Client: The target is CutA, a divalent cation tolerance protein from Anaplasma.

Target sequence: MEDGLSVVYATFPDYDTAYKIGSSLLRDGVVACVNIFCNVTSMYMWDEEMHTGEECVAVMKTVKSLGEEAINRILEQHPYDIPALFSVDAERCSPAFLEWVALRTGAAVPPEKPIDKP

Starting nanobody: QVQLVESGGGLVQTGGSLRLSCAASGRSISTYSMGWFRQAPGKEREFVSSIGGYSGNRFYANSVKGRFTISRDNAKNTVYLQMNSLKAEDTAVYYCAAFRPPHRPMTEQKNYKYWGQGTQVTVSS

This is the structural model for those sequences.
Amino acid sequence: MEDGLSVVYATFPDYDTAYKIGSSLLRDGVVACVNIFCNVTSMYMWDEEMHTGEECVAVMKTVKSLGEEAINRILEQHPYDIPALFSVDAERCSPAFLEWVALRTGAAVPPEKPIDKP
Amino acid sequence: QVQLVESGGGLVQTGGSLRLSCAASGRSISTYSMGWFRQAPGKEREFVSSIGGYSGNRFYANSVKGRFTISRDNAKNTVYLQMNSLKAEDTAVYYCAAFRPPHRPMTEQKNYKYWGQGTQVTVSS
């Protein structure tokens, strides 16, 4: 079993762009869910000048085996020349959430064991 | 510094084709995002097309999708706009523009630092 949780981080110029691209990936089952954070201050150096502006950040959750596809799909639609776009594999994930993500993306899931509560 | 010179404009009939060229000098444009903008008489300058320097992704205004194609030749330090199926509404001065900021939309003219002087395209009906 190679599938675990992967988290894709992407920046966008505004909410509408993040929503459009995130929705596309959701409808195609490439990601299971998306958080969009707007009013993010973007700062970077370019051509010896500091550039500052506002952006939105999308945090997308998928399975490890779909991380590269998610990145490629975002790149194809992205309005930036070089978006800040990468994935991070989770070292640990709650079992029910990983199972749900795998179901939403069509990936194989391990059998779920109920969590005993006091 | 980057200097941009457009060429290839002229008079053409509706349904015709033109190819605009934007020759760059001063620096290589291989990592620059390049764009085409146009301004019709009495209107504000508007986005037409862009191509990413790093990504190579191409963008088009809805009014030109399927009719115009942007391309670049880094060996010639030149960007092209192939304009097919021209309409009277395409009549404008066409401007080539360049910028390098990696985290800004390629469709917005405020993000372009270097501009050419423009070439006139006139589409007669």

Where does the nanobody sit?

Consultant: Numbering each chain sequentially, its CDRs meet the target's H78 to I82 loop, with CDR3 also reaching Y44, W46 and P13. All structures and binding outcomes here are computed, with no experiment behind them.

Client: Binder S55 in CDR2 hydrogen-bonds to target D81 through both backbone and side chain. Is S55F better, worse or the same?

Consultant: Worse, by prediction. The mutant has no reliable placement. Phenylalanine lacks the hydroxyl and may be too bulky.

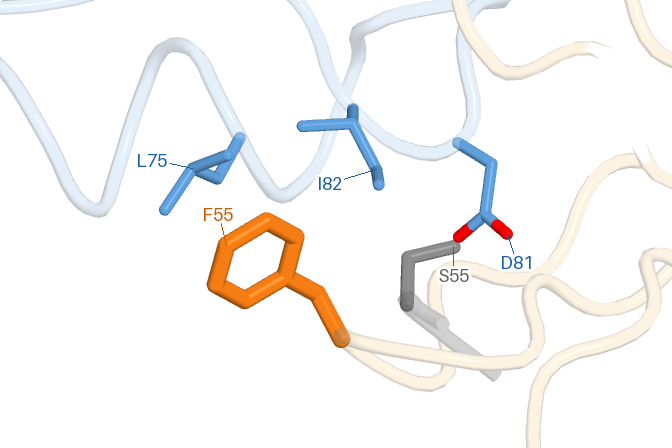
S55F near target L75, D81 and I82, with the old side chain gray, the new one orange and target residues blue. In every panel, a dashed line is a polar contact in that particular model; the description keeps to bonds found in a majority of the models.

Client: The backbone of binder G53 also bonds to D81. What does G53V do to affinity?

Consultant: It reduces predicted affinity, and the docking becomes uncertain. There may be little room for a side chain.

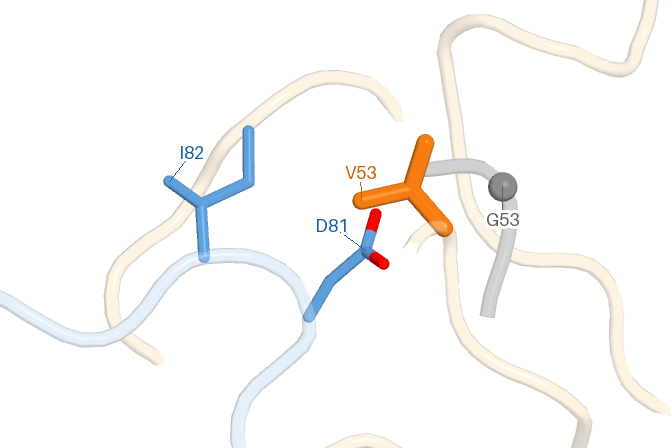
G53V with target D81 and I82.

Client: In CDR3, H103 lies against target Y44 and Y80 and bonds to the I82 backbone. Briefly, H103W and binding?

Consultant: Little predicted effect. Tryptophan contacts Y44 and W46 but gives up Y80 and the I82 bond. Gains and losses elsewhere may also cancel, so histidine stays.

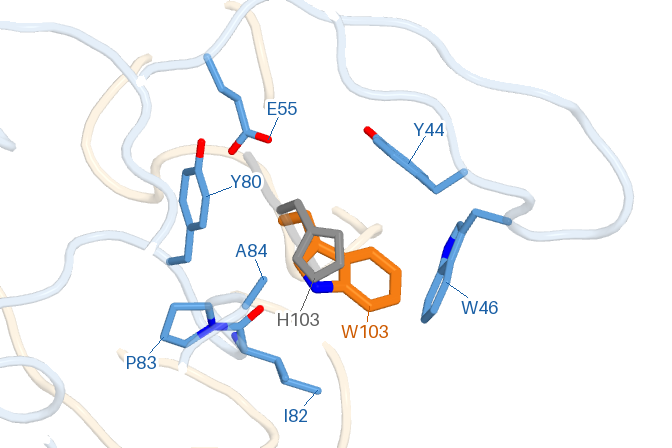
H103W among target Y44, W46, Y80 and I82.

Client: Back at S55, which bonds to D81, is S55D an improvement?

Consultant: No, a predicted step backward, with no trustworthy pose. A carboxylate would probably repel D81.

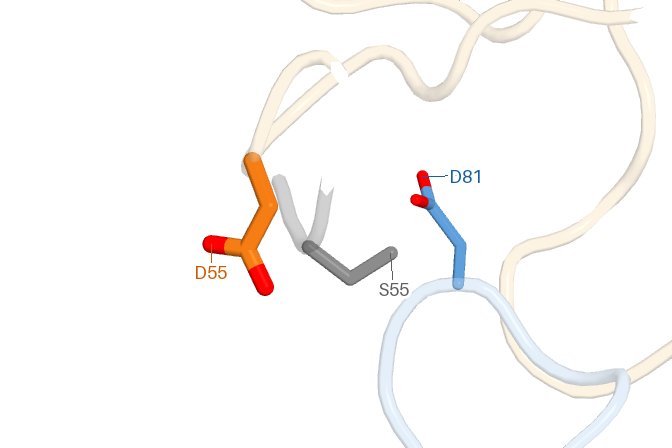
S55D with target D81.

Client: Binder N57 bonds to the backbone of target L75. How does N57D compare?

Consultant: It is predicted to be worse, with an unsettled binding position. Aspartate cannot donate a hydrogen bond as the amide can, and target E76 may repel it.

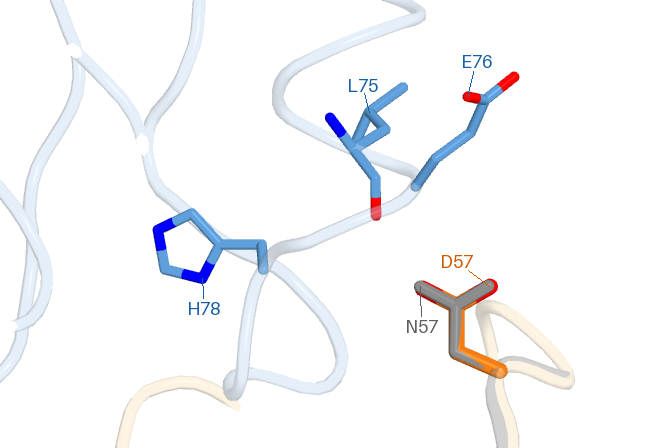
N57D laid onto the earlier design's pose, with target L75, E76 and H78.

Client: P105 in CDR3 rests on target P13 and Y80. What does P105V do?

Consultant: It raises predicted affinity and becomes the incumbent, our best design so far. Valine keeps both contacts, and binder R104 gains a bond to target H51, although P101 and P102 lose some contacts. Removing proline may let the loop settle differently.

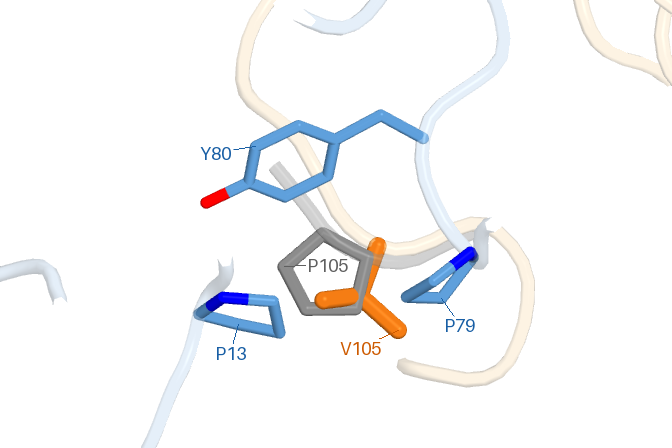
P105V with target P13, P79 and Y80.

Client: S33 in CDR1 hydrogen-bonds to D81. S33T and binding?

Consultant: Modelled binding improves, so the incumbent now carries P105V+S33T. Threonine keeps the bond, and binder S55 now fits against D81. The added methyl may steady the hydroxyl.

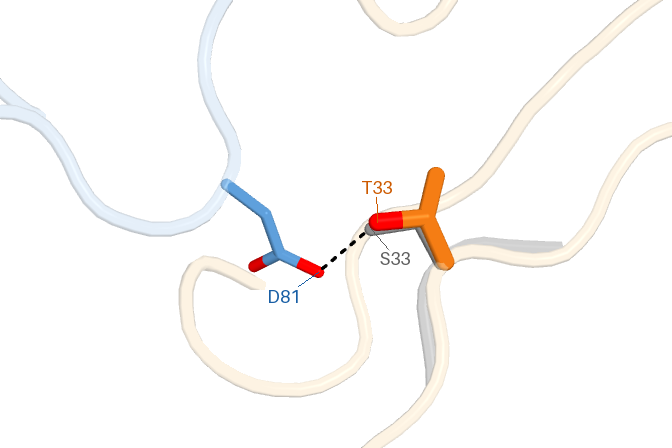
S33T with target D81.

Client: So S55 now touches D81 and bonds to it through the backbone. Does S55V improve on the incumbent?

Consultant: No, it is a large predicted setback. Valine contacts target L75 instead, and binder Y54 stops pressing on D81. A branched, nonpolar group seems to disturb CDR2's hold on the aspartate.

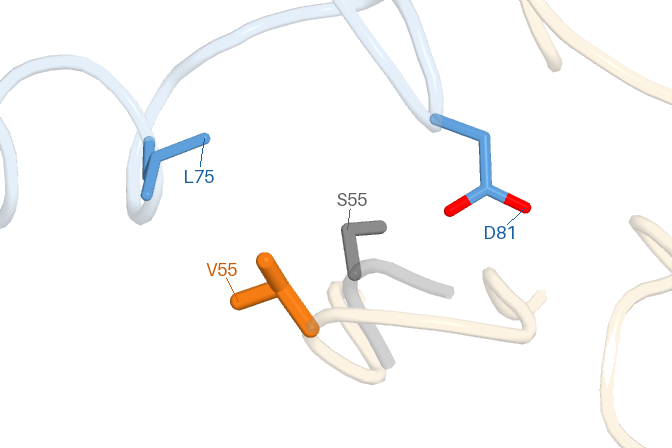
S55V with target L75 and D81.

Client: Is S55H, replacing that same serine beside D81, better or worse?

Consultant: Worse in the prediction. Histidine also meets L75, while Y54 loses its packing on D81 and N57 its contact with target E76. Polarity alone seems insufficient; small size probably matters too.

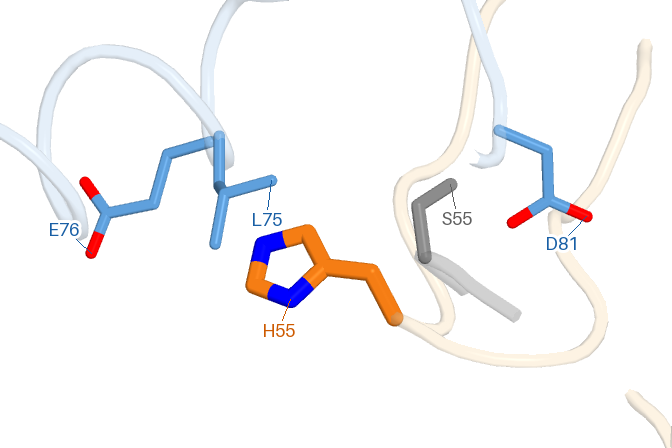
S55H with target L75, E76 and D81.

Client: What does G53Y do, given glycine's backbone bond to D81?

Consultant: It sharply reduces predicted affinity. Tyrosine keeps the bond and leans on D81, but S55 loses its packing there, suggesting crowding.

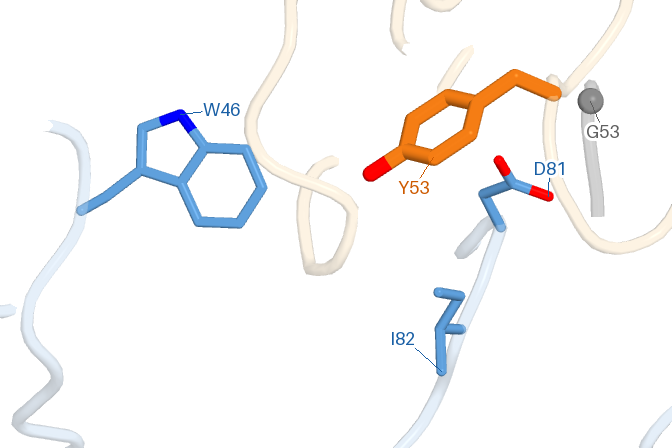
G53Y with target W46, D81 and I82.

Client: In the incumbent, P101 sits against target D81 and I82. P101N and binding?

Consultant: No real change is predicted, so proline stays. Asparagine bonds to Y44 and touches W46, and binder P102 gains backbone bonds to D81 and I82. But T33 loses its bond to D81 and N57 its bond to H78, which looks like an even trade.

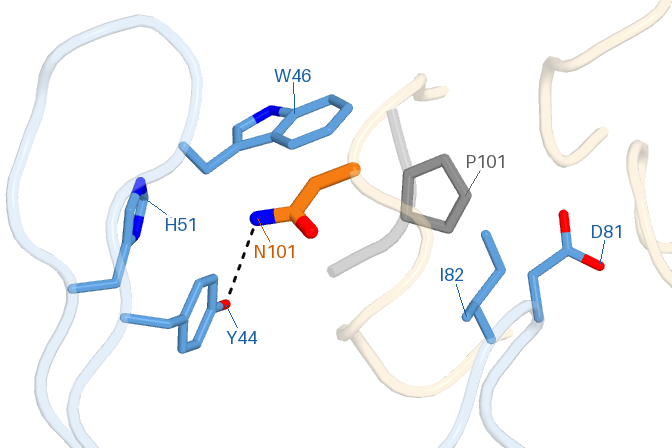
P101N among target Y44, W46, D81 and I82.

Client: Binder F59 covers target P79. Is F59L an improvement?

Consultant: No, it is predicted to be far worse. Leucine makes no lasting contact with the target. Aromatic rings stack well on proline, and leucine probably lacks the reach and flat face.

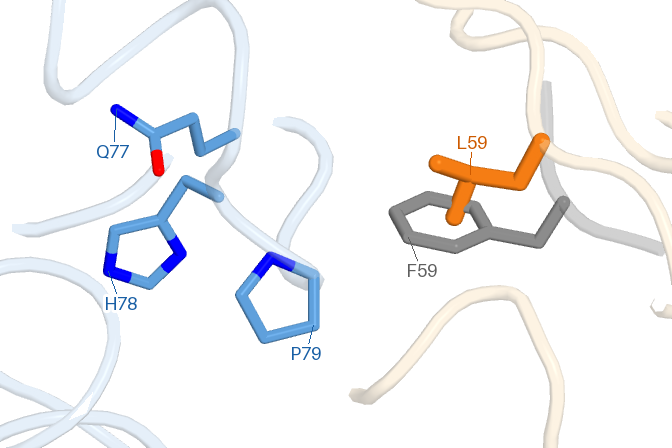
F59L with target Q77, H78 and P79.

Client: Binder P102 lies against target W46. How does P102Q compare with the incumbent?

Consultant: Predicted binding is worse. Glutamine still touches W46 and R104 gains a bond to Y44, while S55 loses packing on D81. These contacts hardly explain the drop; proline's rigidity may matter.

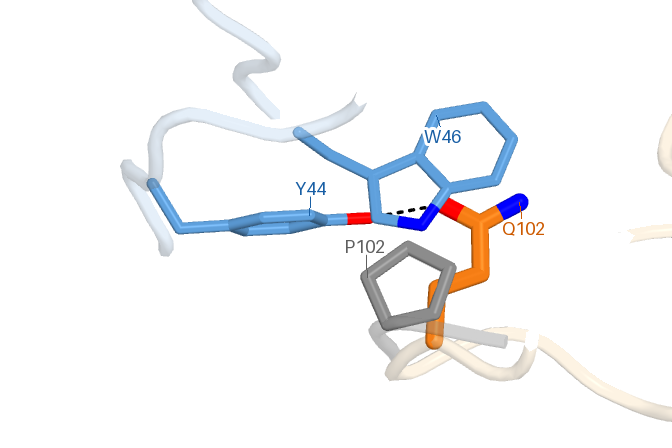
P102Q with target Y44 and W46.

Client: H103 now contacts target Y44 and A84. What does H103F do to affinity?

Consultant: It raises predicted affinity and joins the incumbent. Phenylalanine keeps both contacts, adds P83 and makes a backbone bond with I82. This largely nonpolar patch seems to suit a plain aromatic ring. Tryptophan only tied with histidine, though in an earlier background.

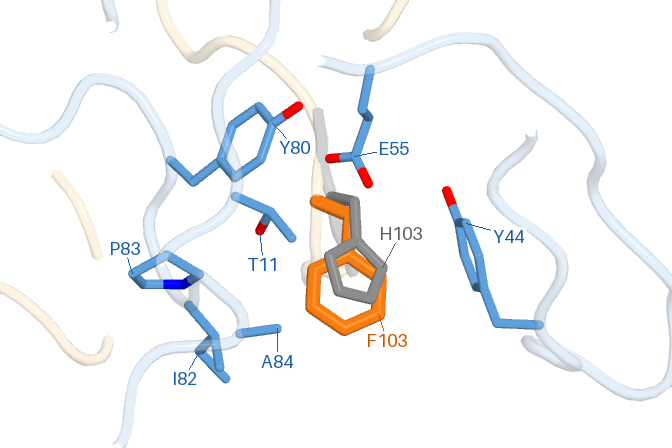
H103F among target Y44, I82, P83 and A84.

Client: And G53D, at the glycine whose backbone bonds to D81?

Consultant: It impairs modelled binding. The backbone bond survives, but aspartate puts negative charge near D81. Since valine and tyrosine also fare badly, space or glycine's backbone freedom is the likelier common cause.

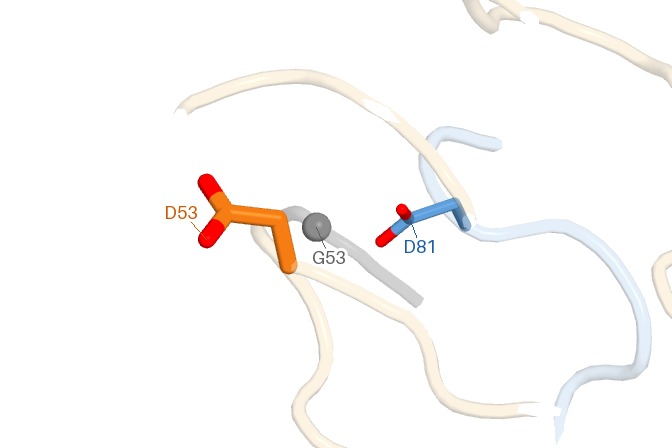
G53D with target D81.

Client: Which design is best overall?

Consultant: S33T+H103F+P105V, predicted to bind far better than the start, with a confidently modelled interface.

Final sequence: QVQLVESGGGLVQTGGSLRLSCAASGRSISTYTMGWFRQAPGKEREFVSSIGGYSGNRFYANSVKGRFTISRDNAKNTVYLQMNSLKAEDTAVYYCAAFRPPFRVMTEQKNYKYWGQGTQVTVSS

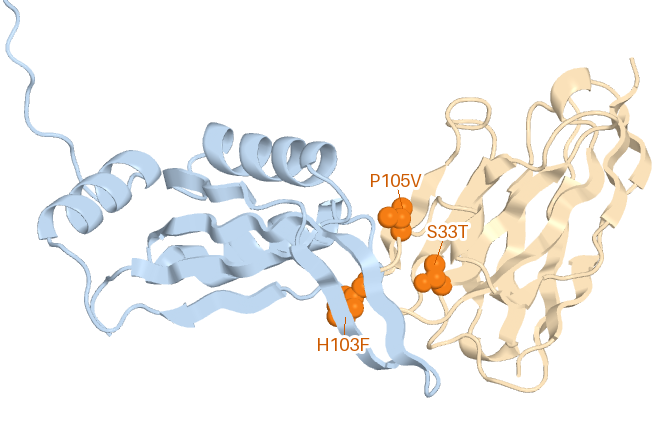
The whole final complex, with the target pale blue, the binder pale orange and side chains that differ from the start as orange spheres.

Client: What does this target want from a binder?

Consultant: The predictions favor surrounding target D81 with hydrogen bonds, from a threonine at binder position 33 and the backbone of G53, Y54 and S55. They favor glycine at 53, serine at 55, a neutral amide at 57 for the L75 and H78 backbone, and an aromatic ring at 59, the position beside P79.

In CDR3, they favor keeping P102, with phenylalanine at 103 against target Y44, P83 and A84, and valine at 105 against P13 and Y80. Position 101 tolerates asparagine. R100 and M106, never varied, supply backbone bonds to W46 and P79.

The changes they disfavor are added bulk at 53 or 55, negative charge at 53, 55 or 57, and loss of the ring at 59.